# A nanobody against Immunity protein 35

A tryptophan on a helix, with a second one on a nearby strand, marks this site on Immunity protein 35 of a polymorphic toxin system from Actinomadura hallensis. The binder is a nanobody (VHH) of 125 residues. Every structure and outcome here is computed, with no measured affinity behind it.

Target sequence: MIKKDDAHVRAAQEMGADPFTIGIEEFDVGYLFWKMPPPHEDPSRPPETVGGSYLVVDKETGETSTWPLLDPALIMDQYRRVKRGEEVNWEYENRG

Starting nanobody: EVQLVESGGGLVQPGGSLRLSCAASGVTSNYYIMGWFRQAPGKGREFVATHNYSDGSDRTNYADSVKGRFTISRDNAGNSVYLQMNSLRAEDTAVYYCLFMFRLPGSRLIYRSYWGQGTQVTVSS

Predicted complex (target, then binder):
Amino acid sequence: MIKKDDAHVRAAQEMGADPFTIGIEEFDVGYLFWKMPPPHEDPSRPPETVGGSYLVVDKETGETSTWPLLDPALIMDQYRRVKRGEEVNWEYENRG
Amino acid sequence: EVQLVESGGGLVQPGGSLRLSCAASGVTSNYYIMGWFRQAPGKGREFVATHNYSDGSDRTNYADSVKGRFTISRDNAGNSVYLQMNSLRAEDTAVYYCLFMFRLPGSRLIYRSYWGQGTQVTVSS
Repeated sequence: MIKKDDAHVRAAQEMGADPFTIGIEEFDVGYLFWKMPPPHEDPSRPPETVGGSYLVVDKETGETSTWPLLDPALIMDQYRRVKRGEEVNWEYENRG
Repeated sequence: EVQLVESGGGLVQPGGSLRLSCAASGVTSNYYIMGWFRQAPGKGREFVATHNYSDGSDRTNYADSVKGRFTISRDNAGNSVYLQMNSLRAEDTAVYYCLFMFRLPGSRLIYRSYWGQGTQVTVSS
């Protein structure tokens, strides 16, 4: 299992960012990373704006993926689906 | 290098039609997703339609709000996706963004994801 601090360093390197300027959220199978918004926004929440991507670091393998900058709960669910061998399905985006 | 080129937006009256195009270049994959999301002013980006290609198989998915009115399709080479939008309504007014995701060769888990720059669709009397 890749530890949170190790994943954070890897994500910062891959994103080309200072580790203190990226957000992180841990979930059961991975770590979700994003570039933090400007100082006048809530830095504890992932951005909801269009464009860009999350970086996911897998806890088991340490491999990285980029995912659309949509609702983070949806991204985590879609990542779980592909780990189970299921297809990505964005239909659920509209049901929240 | 992956590049996305979107086109086809514009101003149209209610009940009218538009056809959006999105062309991807710079990558070949047997496993990819292309499609459309949209964002109205003051709202989050919402799912519209996707086309999933998996080693010769095609699958489409639509948001309930556009089923029967919008059709997603791809060209035979698989490098472009189109959204035919019929019976347009005021609530379809939004910036439409192309999404392209693909799996890296030799991997089942490693995706790369790209957005287009968006094309404005305005449905107004």

Numbering runs sequentially along each chain and follows no antibody scheme. Each step mutates the working design, meaning the best one so far, and is compared with it.

At the start, the binder's CDR3 loop lies along the target strand from Glu63 to Pro68. CDR1 and CDR2 meet the target loop around Val88, while the framework covers target Val50, Leu70 and Trp90.

## CDR3 and the neighbouring CDR2

Q: What's the likely effect of mutating the binder's methionine 101 to phenylalanine and tyrosine 111 to phenylalanine?

A: A predicted gain in binding, so both mutations enter the working design. Binder Phe101 keeps methionine's contacts with target Trp67, Pro68 and Trp90 and adds Val88. Binder Phe111 gives up target Val88 but retains Trp67, Val82 and its backbone hydrogen bonds to Ser65 and Thr66. Binder Tyr31 also gains a hydrogen bond to the target's Val88 backbone. Phenyl rings plausibly suit this nonpolar patch, though neither mutation is tested alone.

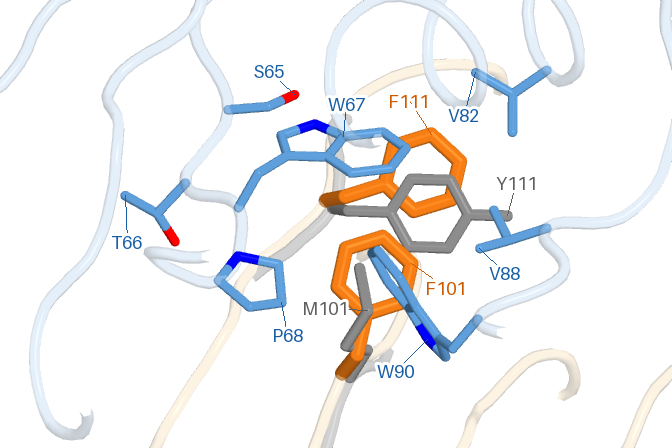
Binder methionine 101 and tyrosine 111 to phenylalanine near target Trp67, Val82 and Trp90, with old side chains gray, new ones orange and target residues blue. The close-ups each come from a single predicted structure, whose polar contacts are dashed; only those that persist from model to model count as bonds in the text.

Q: How does mutating the binder's glycine 56 to serine and serine 57 to glycine change affinity?

A: Predicted affinity stays about the same, and the working design stands. Neither original CDR2 residue holds a lasting contact, and the new Ser56 only grazes target Glu87, so there seems little to gain or lose.

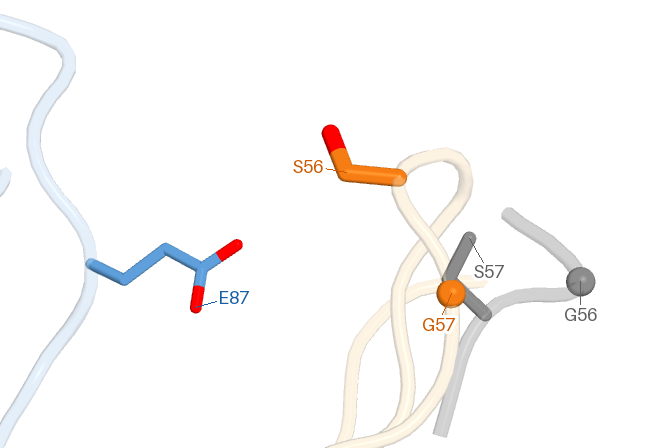
Binder glycine 56 to serine and serine 57 to glycine near target Glu87, with the old binder overlaid on the new pose.

Q: Rank a binder with arginine 59 to asparagine and phenylalanine 111 to glutamine against the working design: which binds more strongly?

A: The working design, by a wide predicted margin. The variant cannot be placed reliably on the target, so only the old contacts offer clues. Binder Arg59 forms a salt bridge with target Glu87, and binder Phe111 rests on target Trp67 and Val82. Neutral, polar amides would supply neither the charge nor the ring, and either loss could matter.

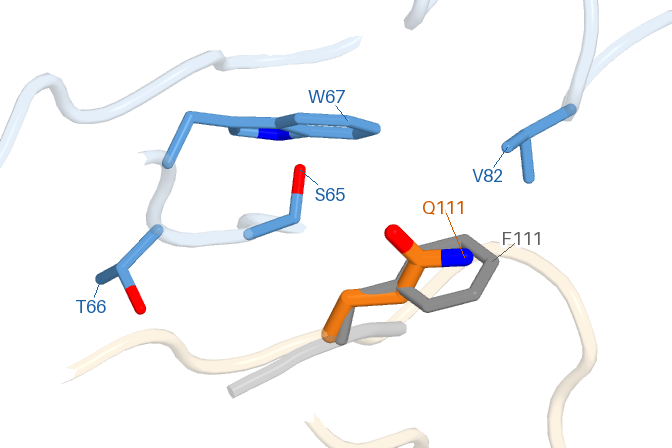
Binder phenylalanine 111 to glutamine, with target Ser65, Thr66, Trp67 and Val82.

## Along the target's strand

Q: Should I expect the binder's phenylalanine 111 to isoleucine and arginine 112 to tyrosine to leave binding intact?

A: Expect a large change for the worse; the pair is dropped. No trustworthy model of the complex emerges. Isoleucine is nonpolar, but its branched shape may fit target Trp67 and Val82 less well than a flat ring. Tyrosine may also forfeit the hydrogen bond from binder Arg112 to the target's Thr64 backbone.

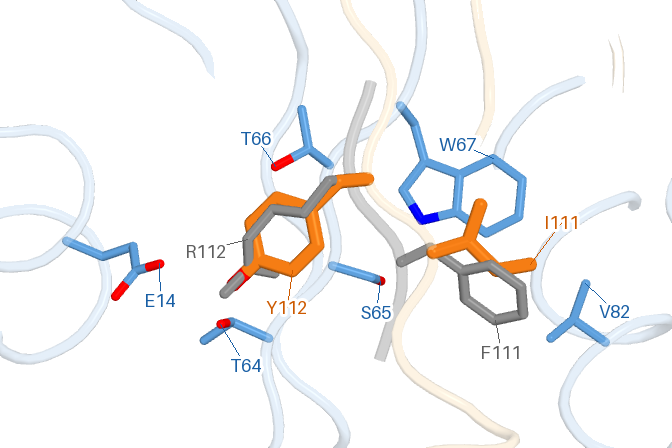
Binder phenylalanine 111 to isoleucine and arginine 112 to tyrosine, with target Glu14, Thr64, Trp67 and Val82.

Q: Before I order a binder with phenylalanine 101 to tryptophan and serine 113 to alanine, does the pair hurt binding?

A: Yes, predicted binding suffers badly, and neither is kept. The variant's placement is uncertain. Tryptophan may be too large for the space among target Trp67, Pro68, Val88 and Trp90. Alanine removes a hydroxyl beside the target strand, although binder Ser113 bonds to target Thr66 through its backbone, which alanine could also do.

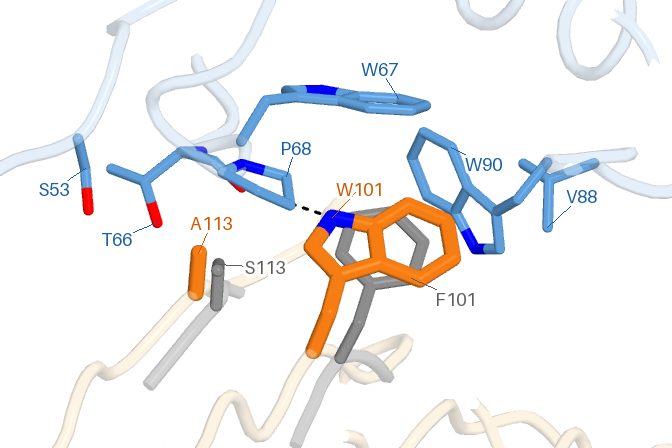
Binder phenylalanine 101 to tryptophan and serine 113 to alanine, with target Thr66, Trp67, Pro68 and Trp90.

Q: Is a binder with glycine 56 to serine and isoleucine 110 to glycine an upgrade or a downgrade?

A: A predicted upgrade, and it becomes the working design. Binder Ile110 leans on target Glu63, whereas Gly110 and its neighbour Leu109 both hydrogen-bond to that glutamate through their backbones. Binder Arg112 gains a salt bridge with target Glu14 and contact with Thr66, while some backbone bonds to target Ser65 and Thr66 disappear. Glycine's flexibility may let the loop settle differently. Binder Ser56 makes no lasting contact, but its share is not separated out.

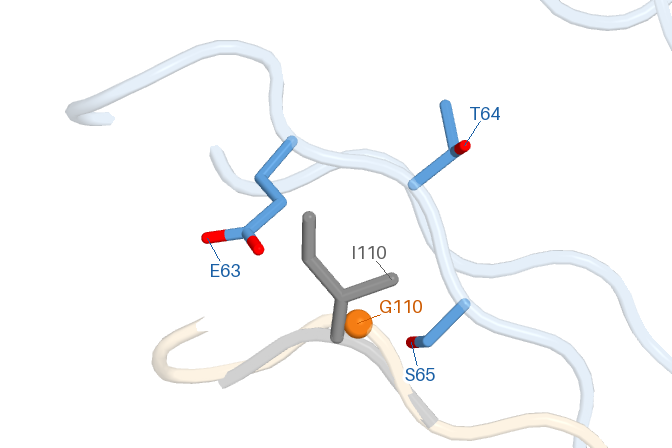
Binder isoleucine 110 to glycine, with target Glu63, Thr64 and Ser65.

## Between the target's Val88 loop and its strand

Q: What's the likely effect of mutating the binder's isoleucine 33 to tyrosine and arginine 59 to aspartate?

A: A loss in predicted binding, so the working design stays. Binder Tyr33 reaches target Trp90 as well as Val88, but binder Asp59 loses the salt bridge to target Glu87, and binder Arg45 leaves target Val50. The lost charge pairing may outweigh the added packing, or the larger ring may itself be unhelpful.

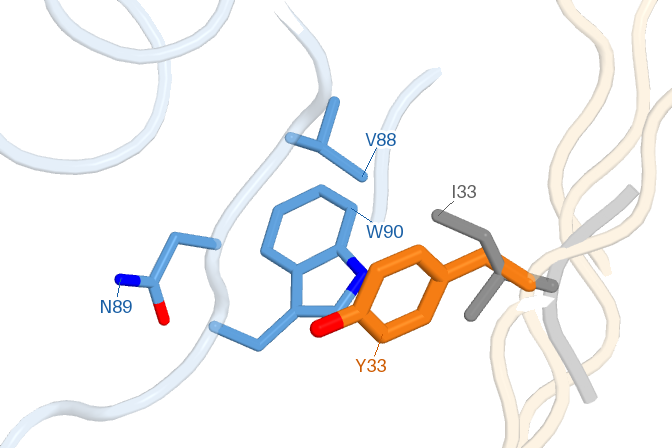
Binder isoleucine 33 to tyrosine, with target Val88, Asn89 and Trp90.

Q: How does mutating the binder's isoleucine 33 to alanine and serine 113 to threonine change affinity?

A: It raises computed affinity, and both mutations carry forward. Binder Thr113 keeps serine's contacts, adds side-chain hydrogen bonds to the target backbone at Thr66 and Trp67, and nestles against Thr66. Its extra methyl group may help orient the hydroxyl. Binder Ala33 trades packing against target Val88 for a light brush with Val88 and Trp90. The pair comes out ahead even though binder Arg112 loses contact with target Thr66 and binder Asp64 nears the like-charged target Glu91.

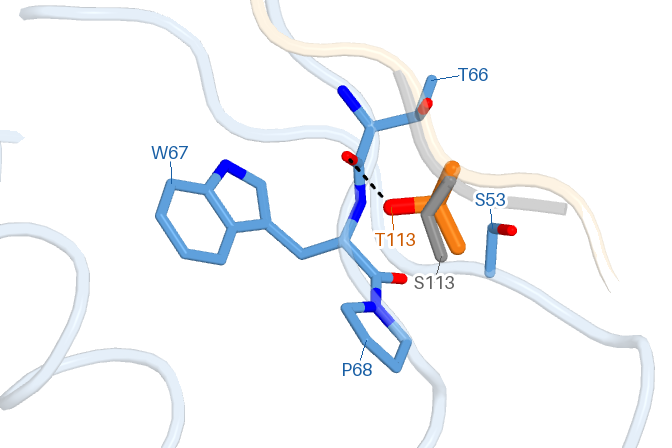
Binder serine 113 to threonine, with target Ser53, Thr66, Trp67 and Pro68.

## The nonpolar face of CDR3

Q: Which binds more strongly, the working design or a binder with phenylalanine 101 to leucine and glycine 110 to leucine?

A: The working design is predicted to be far stronger and is retained. The variant finds no convincing fit. Leucine may span target Trp67, Val88 and Trp90 less well than a ring, and a side chain at binder position 110 may disturb the backbone bond to target Glu63. Earlier designs dock with methionine and isoleucine at these positions, however, so the size of the drop is unexplained.

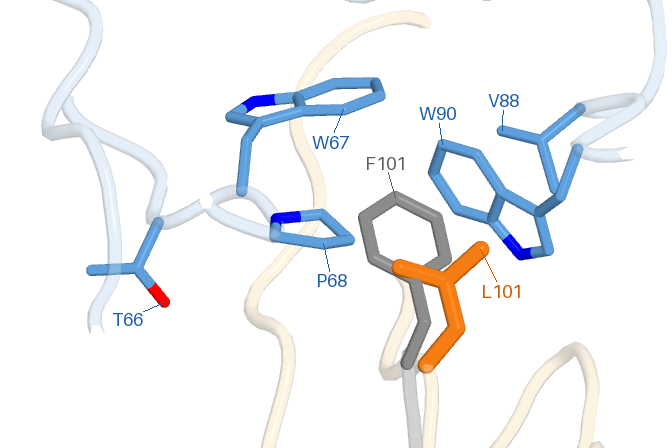
Binder phenylalanine 101 to leucine near target Trp67, Val88 and Trp90, with the variant overlaid on the earlier design's pose.

Q: Should I expect the binder's leucine 99 to glutamate and phenylalanine 111 to alanine to leave binding intact, or change it?

A: Expect it to worsen sharply; both are discarded. The modelled complex is too uncertain to read. Glutamate would put a charge where binder Leu99 touches target Pro68 and Trp90, and burying an unpaired charge is usually costly. Alanine would probably leave a gap beside target Trp67 and Val82.

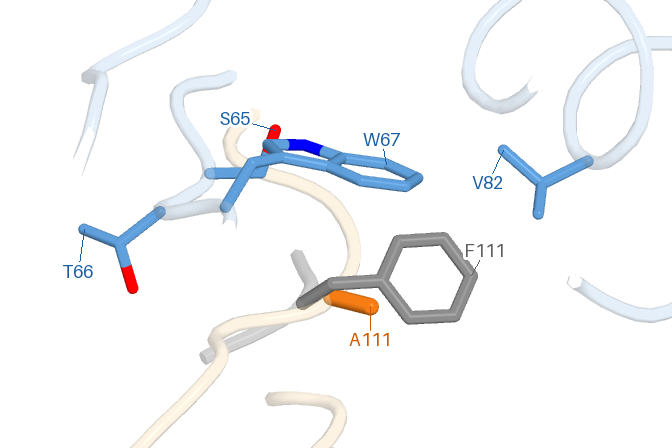
Binder phenylalanine 111 to alanine near target Trp67 and Val82, with the variant overlaid on the earlier design's pose.

Q: Before a binder with phenylalanine 101 to valine and leucine 109 to valine goes on the order sheet, does the pair hurt binding?

A: Yes, modelled binding suffers greatly, so the working design holds. No dependable pose results. Both mutations shorten nonpolar side chains, so binder Val101 may fall short of the target's two tryptophans, and binder Val109 of target Val82 and Lys83.

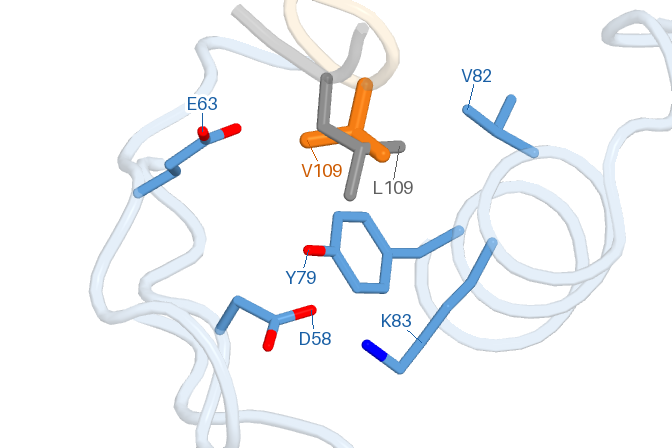
Binder leucine 109 to valine, with target Glu63, Tyr79, Val82 and Lys83.

Q: Is a binder with leucine 99 to valine and leucine 109 to phenylalanine an upgrade or a downgrade?

A: A steep predicted downgrade, which is set aside. Its contacts cannot be assigned with confidence. Valine may not reach target Pro68 and Trp90, and phenylalanine may sit awkwardly by target Val82 and Lys83. Both replacements are nonpolar, which suggests that shape matters too.

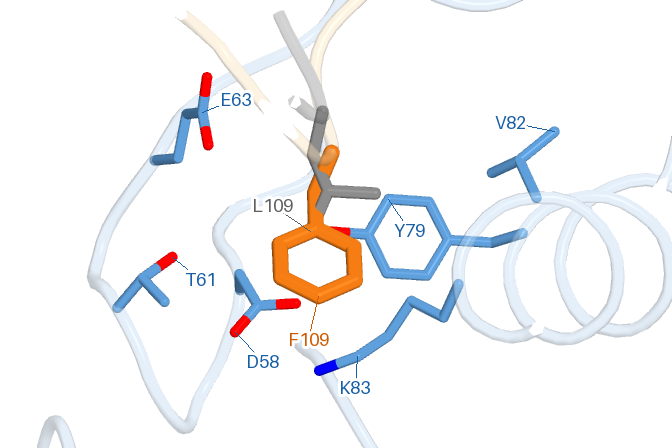
Binder leucine 109 to phenylalanine near target Glu63, Val82 and Lys83, with the variant overlaid on the earlier design's pose.

## The tryptophan patch and its polar rim

Q: What's the likely effect of mutating the binder's asparagine 52 to aspartate and phenylalanine 111 to tyrosine?

A: A large predicted loss, and neither is adopted. The pose shifts, binder positions 52 and 31 lose their hydrogen bonds to the target's Val88 backbone, and binder Phe37 leaves target Trp90 and Glu93. Binder Tyr111 keeps phenylalanine's contacts and also occurs in the starting design. Suspicion therefore falls on aspartate, which lacks asparagine's hydrogen-bond donor, but this step cannot prove it responsible.

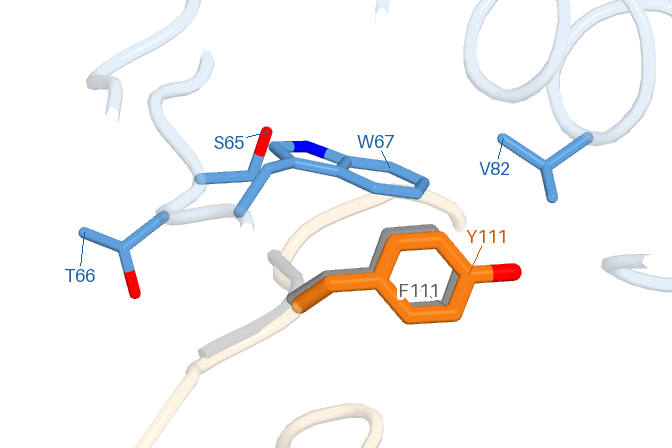
Binder phenylalanine 111 to tyrosine, with target Ser65, Thr66, Trp67 and Val82.

Q: How does mutating the binder's glycine 110 to glutamine and arginine 112 to methionine change affinity?

A: It lowers predicted affinity a great deal, leaving the working design in place. Binder Gln110 touches target Glu63 but lacks glycine's backbone bond to it. Binder Met112 only skims target Thr66, losing the salt bridge to Glu14 and the hydrogen bond to Thr64. Light packing seems a poor substitute for these polar links.

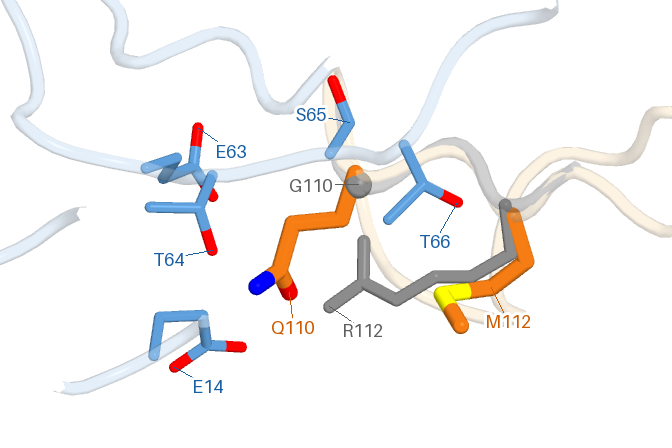
Binder glycine 110 to glutamine and arginine 112 to methionine, with target Glu14, Glu63, Thr64 and Thr66.

Q: Rank a binder with leucine 99 to tryptophan and leucine 109 to phenylalanine against the working design: which is stronger?

A: The working design remains far ahead in predicted binding. Both rings keep the leucines' packing partners, but binder Phe109 loses the backbone bond to target Glu63. Binder Tyr31 lets go of target Val88, and binder Phe37 of target Trp90 and Glu93, although binder Glu46 now touches target Asn94. The added bulk may push neighbouring parts of the interface apart.

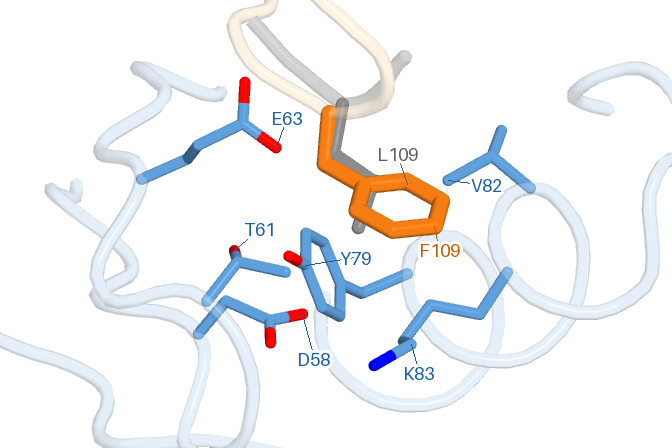
Binder leucine 109 to phenylalanine, with target Glu63, Tyr79, Val82 and Lys83.

Q: Should I expect the binder's threonine 50 to aspartate and asparagine 52 to glutamate to leave binding intact?

A: Expect much weaker binding; the pair is not kept. The variant has no reliable position on the target. In the working design, binder Thr50 touches target Trp90 and binder Asn52 bonds to the target's Val88 backbone. The acids would set charge against an aromatic ring, remove a hydrogen-bond donor and perhaps repel target Glu87.

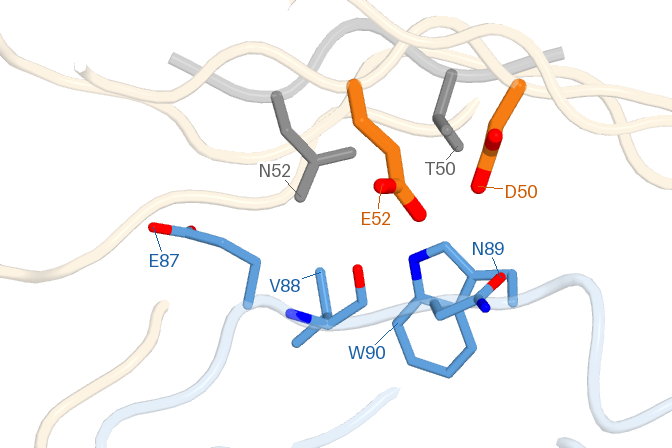
Binder threonine 50 to aspartate and asparagine 52 to glutamate, with target Glu87, Val88 and Trp90.

## The whole interface

The best design comes from the eighth step. It carries isoleucine 33 to alanine, glycine 56 to serine, methionine 101 to phenylalanine, isoleucine 110 to glycine, tyrosine 111 to phenylalanine and serine 113 to threonine. Its interface is confidently modelled, and its predicted binding is far better than the starting design's.

Final nanobody: EVQLVESGGGLVQPGGSLRLSCAASGVTSNYYAMGWFRQAPGKGREFVATHNYSDSSDRTNYADSVKGRFTISRDNAGNSVYLQMNSLRAEDTAVYYCLFFFRLPGSRLGFRTYWGQGTQVTVSS

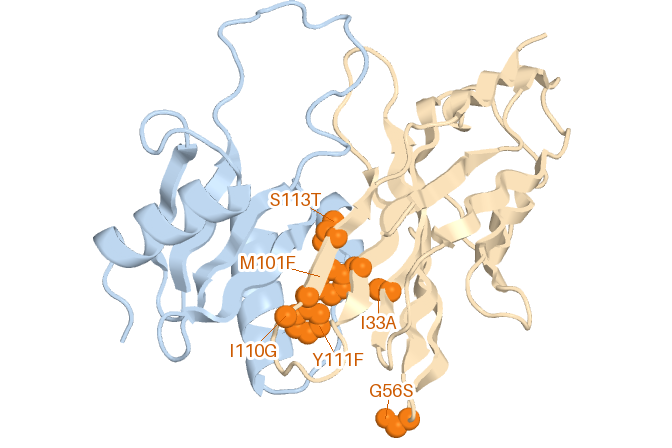
The final complex, with the target pale blue, the binder pale orange and side chains that differ from the start as orange spheres.

The predictions favor a closely fitted nonpolar face over target Trp67, Pro68, Val82, Val88 and Trp90, with phenylalanine at binder positions 101 and 111 and leucine at 99 and 109. The binder's framework residues Phe37, Phe47 and Trp115 extend that face but are untested.

Along the target strand, they favor a flexible binder Gly110 beside target Glu63, a positive binder Arg112 for target Glu14, and binder Thr113 to hydrogen-bond to the backbone. At the target's Val88 loop, the favored design has hydrogen-bonding side chains in binder Tyr31 and Asn52, and a small one at 33.

Because the mutations come in pairs, each single-position preference is an inference. With that limit, the predictions favor keeping acids out of binder positions 50, 52, 59 and 99, keeping a ring at 111, and neither shrinking nor enlarging Leu99, Phe101 or Leu109.